The target was deoxycytidine triphosphate deaminase: MSADYPLADAVDNLVYEPVQVDENGIELTVSAVYEVAAPGRLDFGGDELADADLEPVPTELEAPDDEYGWWHLDGGQYVIQHNEFLTDLTEPVQLQPRNELLARGGSHPSMQVRDHLPLIPLTVAGGGLRLKENARVSRLVPLGGSARGE

The starting binder was this nanobody, numbered sequentially along its chain: EVQLVESGGGVVQPGGSLRLSCAASGFDFKFYFLYWYRQAAGIERELIASITAGGLTNYVDSVKGRFTISRDNSENTMYLQMNSLRAEDTGLYYCASYGGPGWDPSKGPDEYWGQGTLVTVSS

Computed backbone of the complex, before any changes:
Amino acid sequence: MSADYPLADAVDNLVYEPVQVDENGIELTVSAVYEVAAPGRLDFGGDELADADLEPVPTELEAPDDEYGWWHLDGGQYVIQHNEFLTDLTEPVQLQPRNELLARGGSHPSMQVRDHLPLIPLTVAGGGLRLKENARVSRLVPLGGSARGE
Amino acid sequence: EVQLVESGGGVVQPGGSLRLSCAASGFDFKFYFLYWYRQAAGIERELIASITAGGLTNYVDSVKGRFTISRDNSENTMYLQMNSLRAEDTGLYYCASYGGPGWDPSKGPDEYWGQGTLVTVSS
Repeated sequence: MSADYPLADAVDNLVYEPVQVDENGIELTVSAVYEVAAPGRLDFGGDELADADLEPVPTELEAPDDEYGWWHLDGGQYVIQHNEFLTDLTEPVQLQPRNELLARGGSHPSMQVRDHLPLIPLTVAGGGLRLKENARVSRLVPLGGSARGE
Repeated sequence: EVQLVESGGGVVQPGGSLRLSCAASGFDFKFYFLYWYRQAAGIERELIASITAGGLTNYVDSVKGRFTISRDNSENTMYLQMNSLRAEDTGLYYCASYGGPGWDPSKGPDEYWGQGTLVTVSS
């Protein structure tokens, strides 16, 4: 049996699959934005590691009966959590910011992921960013081509 | 040890209100998505409401406008405010959680369930 399978089978909790999934990858959406409330610790050996304390940034509705609100982010550093989860991948994939995020002054690192979507640092340029709940902020992209033509 | 413990169930008249609580321990609560399910006698458990780690809510049509899910990360507790209760809301209500551990890349998504709290709506 080929190790090739649709990336979508390994990604749970898609907000709306017909928009998020295409032949080039899967777009991922934002469920939460955090500020760092207290610093973490990082050392050489690993025995002194500590997680940062994070506090959620609240959203604001534009109108009282809107279903989804907006994060009004000033320039600075944040952390995002996706709605989606990875379950189990046979090959690592690239997690990268969507071009639409980059074009609006937001950015986050690109990285390889396989077993887990970590919390992601988000940088917002000095002009700020309005980010809506469930906005598509990232993309998972298969690394290199498979012999199976994926 | 992970625990989810529901409370607040009871007997109420139609049109009445109840507030369910789900107290959580043993995991980093603020990073988990939380869910309320209900199970009426003789049918499968159904999802009725959810709340993401960031507080984004979703409801099935039958409870939308009457039920409100919320979370208090400082108390590690999720709530379900149930208003305008109807006989068809009778059932066993379960809380559940799903998600990753936040920063720790060695832990995958976990699913946890409570034992349920009974809600009876009768005149």

Every structure here, and every judgment that an edit raised, lowered or preserved binding, came from computation rather than measurement.

The first candidate was p.Phe31Ile+p.Ala53Tyr+p.Gly54Tyr, which took an aromatic ring out of the binder's CDR1 loop and put two into CDR2. The starting design, our baseline, could not be placed reliably on the target, so the old residues had no known partners. The combination was a predicted loss for binding. Its own placement was uncertain too, and no single edit could be blamed.

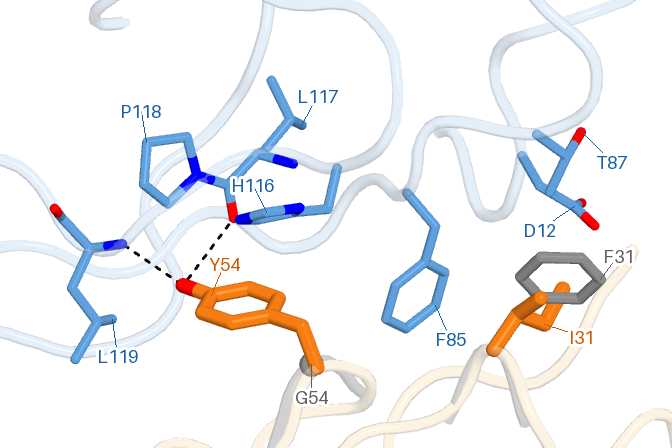
The sites of p.Phe31Ile+p.Gly54Tyr, with old side chains in gray, new ones in orange, and target residues including Phe85, His116 and Leu119 in blue. These views use one predicted model apiece and draw its polar contacts as dashes; the text counts only contacts that most of the models share.

Next came p.Pro101Leu in CDR3, which exchanged a backbone-restraining proline, its contacts unknown, for a flexible hydrophobic residue. Versus the baseline, this variant was predicted to be about an equally good binder. The leucine could not be located against the target either. The proline ring seemed to matter little in this setting, and the baseline stayed as it was.

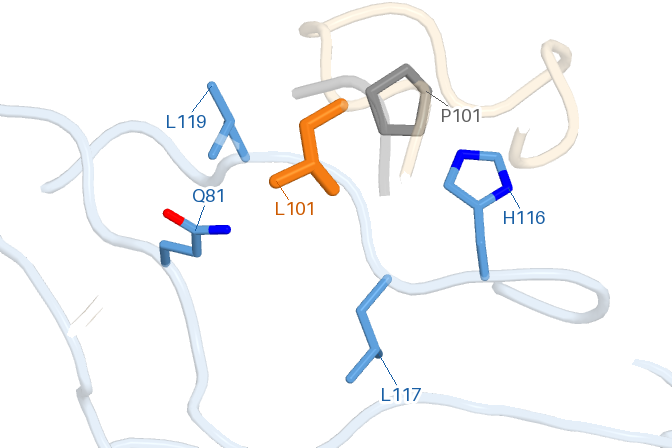
The p.Pro101Leu edit, shown with target Gln81, His116, Leu117 and Leu119.

With p.Gly54Asn+p.Leu56Ile+p.Asp104Asn, CDR2 received an amide and a differently branched hydrophobe, while CDR3 gave up a negative charge. None of the old residues had an assignable partner. The thing to know about this set is that it weakened the modelled interaction with the target. No dependable binding geometry emerged to tell us why.

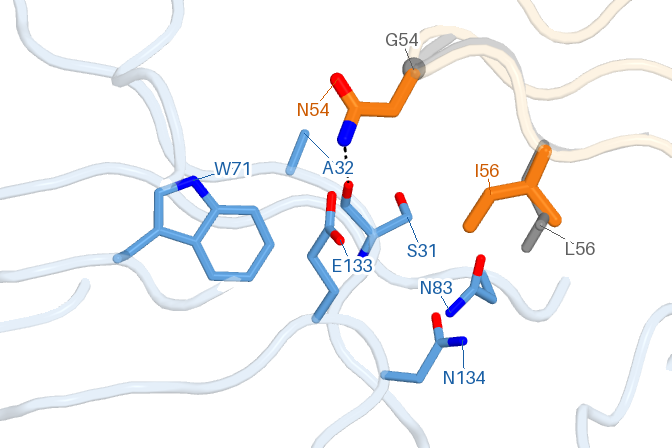
The sites of p.Gly54Asn+p.Leu56Ile, with target residues including Ser31, Asn83 and Glu133.

Then p.Gly54Tyr was tried alone, putting a large ring where the unplaced baseline had no side chain at all. Against the target, the variant performed worse than the baseline in the predictions. The tyrosine had no trustworthy contacts, but this edit was evidently enough to do harm by itself. Glycine allows tight turns and close approaches, and tyrosine may have prevented either.

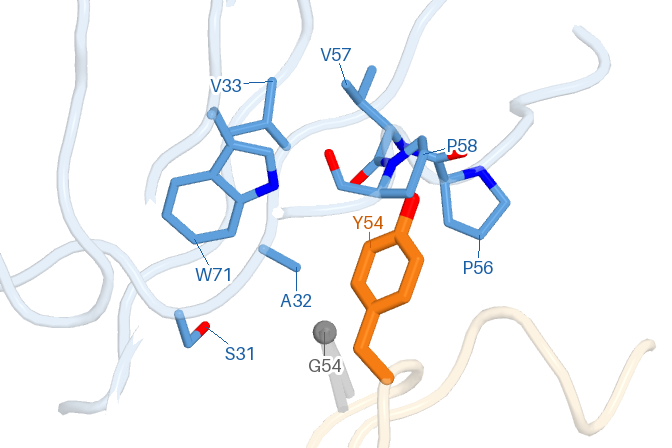
The p.Gly54Tyr edit, with target residues including Ser31, Ala32, Pro56 and Trp71.

The candidate p.Phe31Ile+p.Gly54Tyr+p.Leu56Ser combined that tyrosine with smaller side chains at two hydrophobic binder positions, all with unknown partners. These substitutions reduced predicted affinity for the target. The complex remained unresolved. The tyrosine could have accounted for the loss, so we learned only that the other two edits did not rescue it.

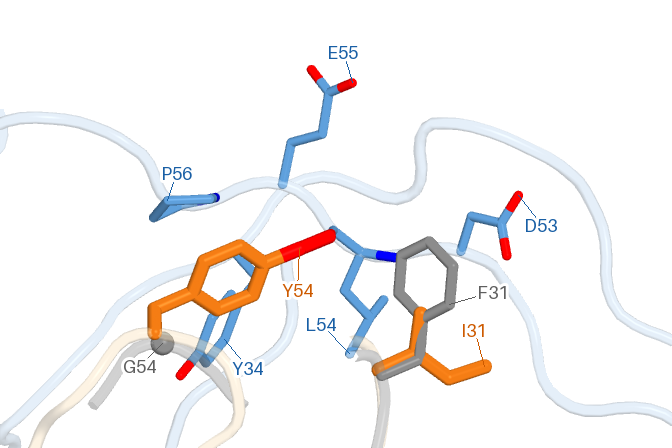
The sites of p.Phe31Ile+p.Gly54Tyr, with target residues including Tyr34, Leu54 and Pro56.

What about a small side chain there? The edit p.Gly54Ser added just a hydroxymethyl group to the glycine, whose surroundings were still undefined. Looking at p.Gly54Ser, the computed binding verdict was unfavorable. There were no reliable contacts to inspect, but losses with both serine and tyrosine suggested that the position needed glycine itself.

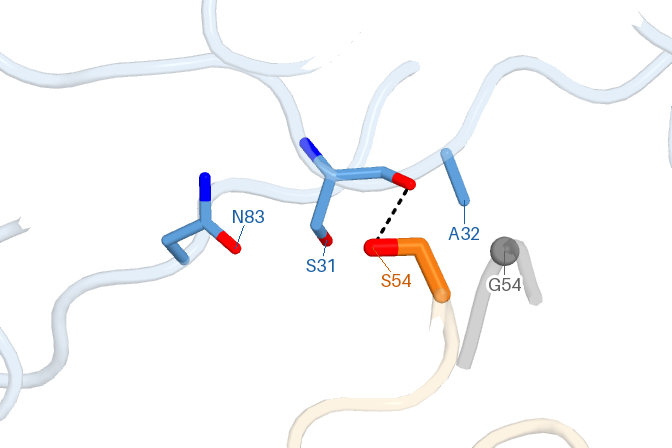
The p.Gly54Ser edit, shown with target Ser31, Ala32 and Asn83.

Two positions along CDR2, p.Leu56Asp replaced an oily side chain of unknown role with a short acid. It was a loss for predicted binding. The aspartate's neighbors could not be established. A carboxylate is costly to take out of water, which would be one explanation if this position lay against the target.

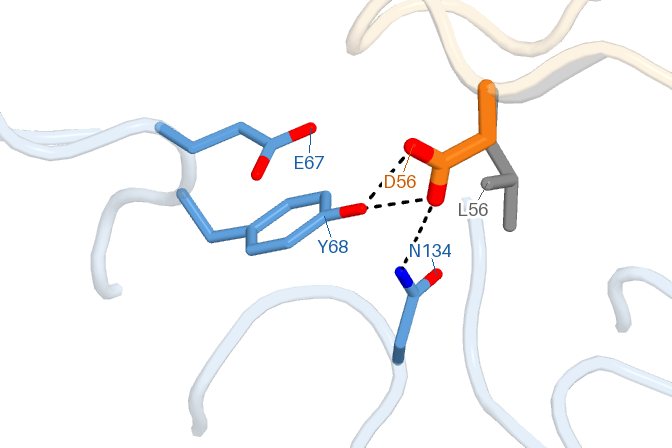
The p.Leu56Asp edit, shown with target Glu67, Tyr68 and Asn134.

At the end of CDR1, p.Tyr35Asn traded an aromatic ring, with no established target contact, for a small amide. Versus the baseline, the variant was expected to be the weaker binder. The model offered no firm contacts to explain this. The ring may have helped support the nanobody's own loops, though that is a guess.

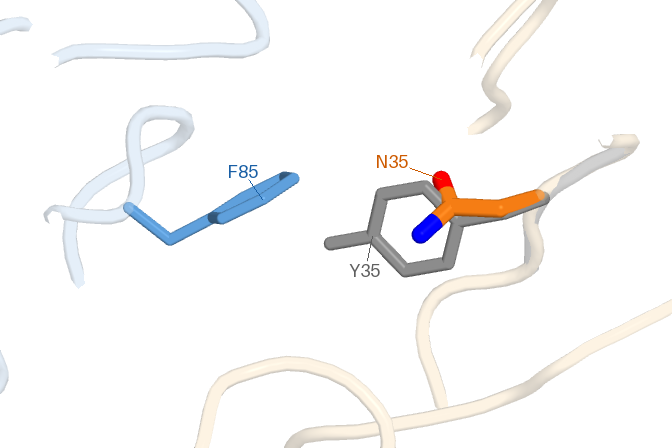
The p.Tyr35Asn edit, shown with target Phe85.

The candidate p.Phe33Leu+p.Gly54Gln+p.Pro101Tyr altered all three binder loops, again at residues whose partners were unknown. Against the target, it was computed to perform worse than the baseline. It settled into no convincing orientation. Losing the binder's Gly54 was a plausible cause, but its effect could not be separated from the other two edits.

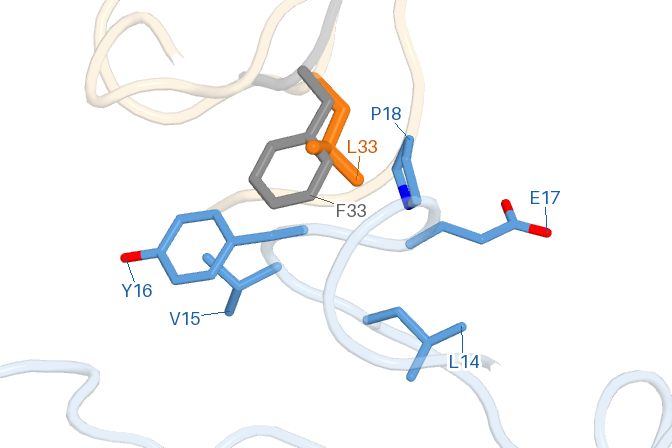
The p.Phe33Leu edit, with target residues Leu14 through Pro18.

In p.Phe31Tyr+p.Thr52Tyr+p.Ala53Thr, three binder residues without defined contacts all grew larger, each ending up with a hydroxyl. Together the substitutions lowered the expected affinity for the target. The new side chains could not be placed with confidence, so crowding around CDR2 was only a possible reason. The starting design remained the baseline.

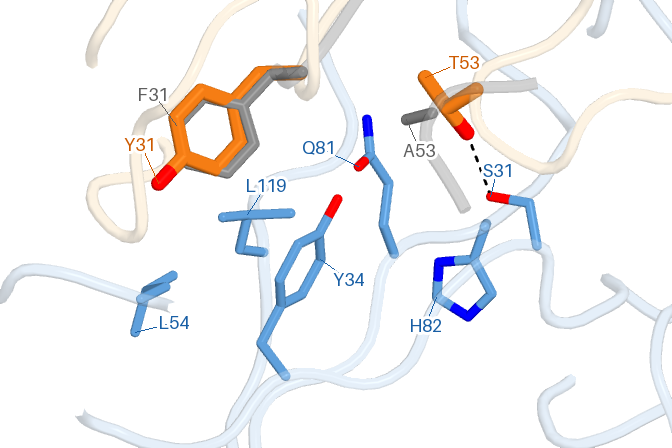
The sites of p.Phe31Tyr+p.Ala53Thr, with target residues including Ser31, Tyr34, Leu54 and Gln81.

Back in CDR3, p.Pro105Ser swapped another proline of uncertain placement for a small polar residue. For this edit, the predicted binding verdict was neutral. The model did show the new serine resting against target Pro118. Apparently that contact offered no net advantage over proline, and the edit was not kept.

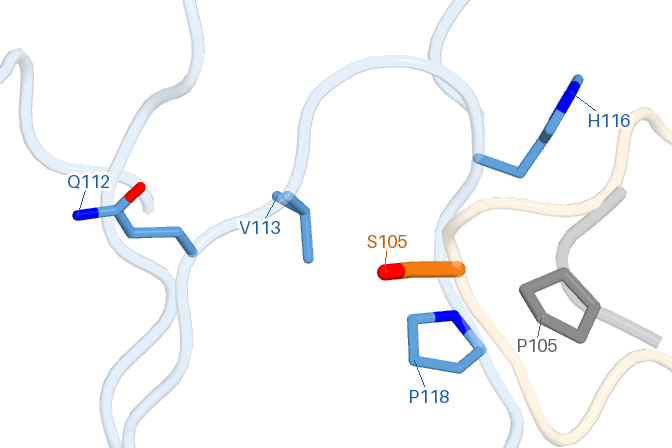
The p.Pro105Ser edit, shown with target Gln112, Val113, His116 and Pro118.

The edit p.Asn58Lys replaced a short CDR2 amide, which had no known partner, with a long, positively charged side chain. It was a large predicted gain for binding, and this candidate became the baseline. The binder's Lys58 donated a hydrogen bond to the backbone of target Leu14, and the nanobody now had a defined position. Lysine's length probably let it reach a backbone carbonyl that asparagine could not, helping to anchor that side of the interface.

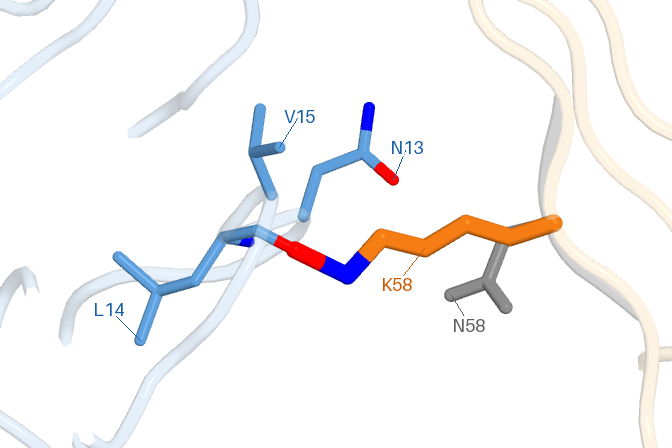
The p.Asn58Lys edit, shown with target Asn13, Leu14 and Val15.

On that baseline came p.Leu56Asn+p.Tyr98Leu+p.Pro105Tyr. The binder's Leu56 had lain against target Val15 and Asn83, its Tyr98 against target Phe85, and its Pro105 against target Pro118. The combination was a large loss for modelled binding. The defined orientation disappeared. Making one hydrophobe polar, removing an aromatic ring and enlarging a compact residue probably disturbed several packing sites at once, although their shares of the damage were unknown.

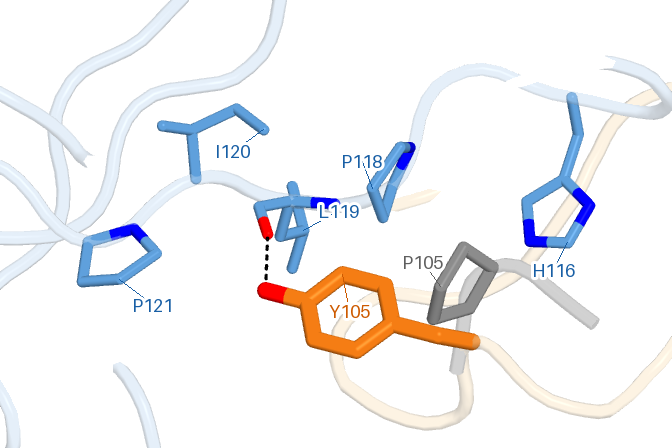
The p.Pro105Tyr edit, with target residues including His116, Pro118 and Pro121.

Then p.Gly54Ser returned, this time alongside the binder's Lys58. Here the glycine's backbone had formed a hydrogen bond with target Ser31. Versus the baseline, the serine variant was predicted to be much the weaker binder. It could no longer be positioned reliably. A backbone contact requires a close approach, so even serine may have been too big, or may have disfavored the turn that presented the bond.

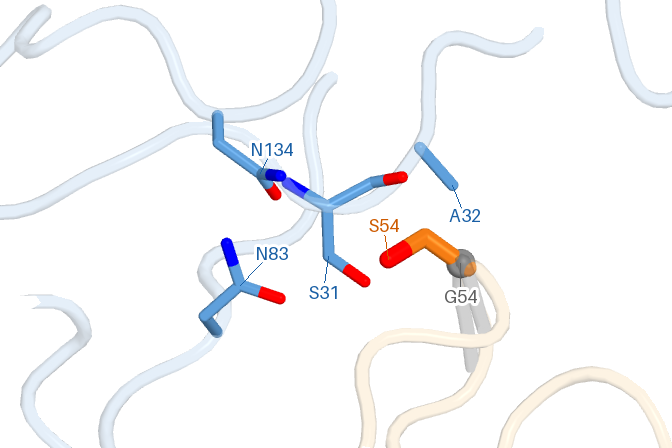
The p.Gly54Ser edit, shown with target Ser31, Ala32, Asn83 and Asn134.

Nearby, p.Thr52Asn changed a residue that had hydrogen-bonded to target Ser31 and Asn83 while also leaning on the latter. The thing to know about p.Thr52Asn is that it greatly strengthened the predicted interaction, so it joined p.Asn58Lys in the baseline.

The new asparagine kept a hydrogen bond to target Asn83 and packed against target Ser31. Its neighbors adjusted as well. Binder Phe33 gained contact with target Ser31, and the bond from binder Gly54 to that serine became backbone to backbone. Binder Lys30 moved from target Pro56 to Leu54, while binder Leu56 left target Asn83. Replacing a branched threonine with a longer amide probably let CDR2 seat more snugly without giving up its polar link.

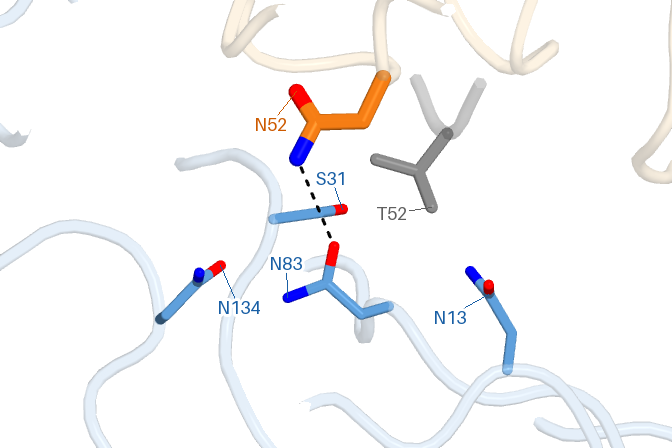
The p.Thr52Asn edit, shown with target Asn13, Ser31, Asn83 and Asn134.

The next candidate was p.Lys30Ala+p.Tyr98Lys+p.Gly99Trp. Binder Lys30 had rested on target Leu54, and binder Tyr98 on target Phe85, which binder Gly99 only grazed. Against the target, this variant performed far worse than the baseline in the calculations. No credible binding arrangement survived. A charge and a bulky indole may have suited the phenylalanine's surroundings poorly. Both candidates that replaced the binder's Tyr98 fared badly, though neither tested it alone.

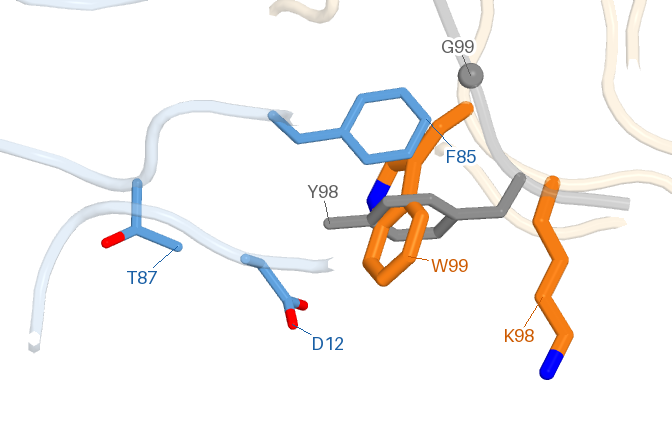
The sites of p.Tyr98Lys+p.Gly99Trp, shown with target Asp12, Phe85 and Thr87.

The candidate p.Gly100Thr+p.Gly102Ser+p.Trp103Met reworked the middle of CDR3. Binder Gly100 had just brushed target His116, binder Gly102 had shared a backbone-to-backbone hydrogen bond with target Leu119, and binder Trp103 had covered target Asp51, Leu54, Val79 and Leu119. These substitutions enhanced predicted affinity for the target, and all three were carried forward.

The new Thr100 lay against target His116 and hydrogen-bonded to the backbone of target Leu117. The new Ser102 preserved the backbone bond and added a hydrogen bond to target Asp51, while the methionine nestled among target Val79, Leu119 and Pro121. Elsewhere, binder Lys107 gained a salt bridge with target Asp51, binder Lys58 bonded to target Asn13, and binder Lys30 returned from target Leu54 to Pro56. The slimmer methionine may have kept the hydrophobic patch covered while opening the aspartate to polar partners, but the credit belonged to the three edits as a group.

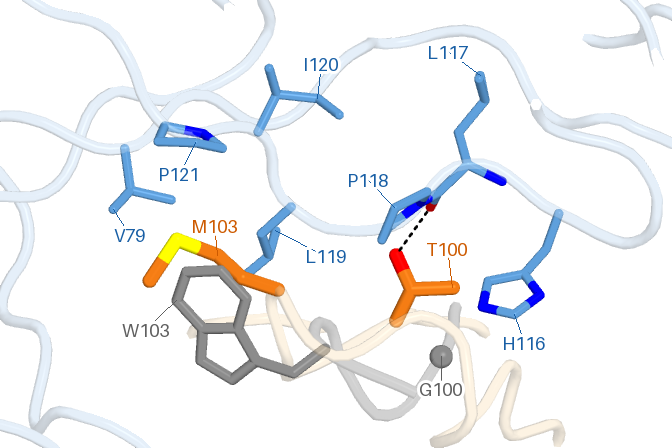
The sites of p.Gly100Thr+p.Trp103Met, with target residues including Val79, His116, Leu117, Leu119 and Pro121.

With p.Gly54Arg, a long, charged side chain replaced the glycine whose backbone had paired with that of target Ser31. Looking at this edit, the modelled binding verdict was strongly unfavorable. The nanobody lost its well-defined placement, and the edit was dropped. As with serine and tyrosine, the likely problem was too little room or a backbone shape best suited to glycine.

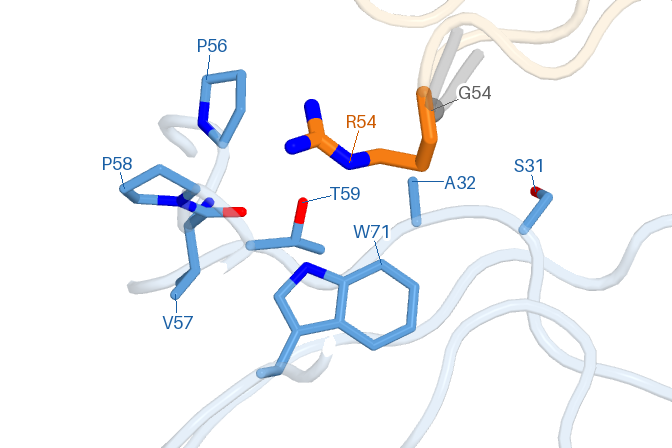
The p.Gly54Arg edit, with target residues including Ser31, Ala32, Pro56 and Trp71.

The best design overall, predicted to bind far better than the start and with a confidently modelled interface, carried p.Thr52Asn+p.Asn58Lys+p.Gly100Thr+p.Gly102Ser+p.Trp103Met: EVQLVESGGGVVQPGGSLRLSCAASGFDFKFYFLYWYRQAAGIERELIASINAGGLTKYVDSVKGRFTISRDNSENTMYLQMNSLRAEDTGLYYCASYGTPSMDPSKGPDEYWGQGTLVTVSS

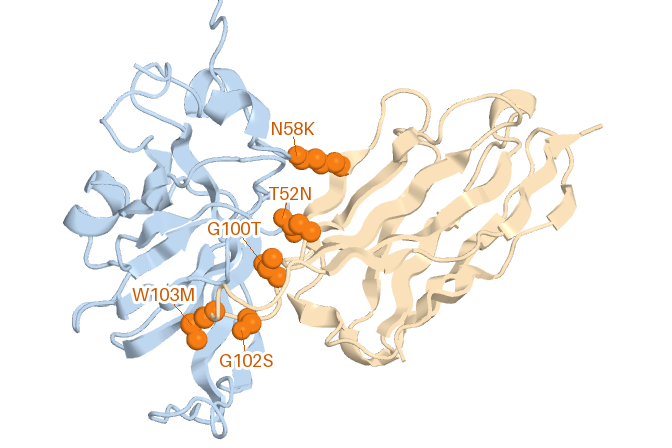
The whole final complex, with the target in pale blue, the binder in pale orange, and side chains that differ from the start as orange spheres.

So what did this target want from a binder? The clearest predicted preferences lay in CDR2, where single edits tested them. The predictions favored a long hydrogen-bond donor, lysine, at binder position 58, within reach of target Asn13 and Leu14. They favored an asparagine amide at position 52, beside target Ser31 and Asn83, and glycine at position 54, where the two backbones met.

Around those polar anchors, the models favored aromatic and hydrophobic packing. In the best design, binder Phe31 lay against target Tyr34, Leu54 and Leu119, binder Phe33 and Tyr98 both met target Phe85, and binder Leu56 sat against target Tyr68 and Glu133. In CDR3 the preference was for a package: small hydroxyl side chains at positions 100 and 102, bonding to the target's Leu117 backbone and Asp51, with a flexible hydrophobe at 103. Binder Lys107 paired with that same aspartate, although binder Asp104 left a like charge close by.

Above all, the predictions argued against adding a side chain at binder position 54, since every candidate that did so fell behind. They also disfavored an acid at 56 and asparagine at 35. More tentatively, because those edits always came with others, they favored keeping the aromatic rings at binder positions 31, 33 and 98.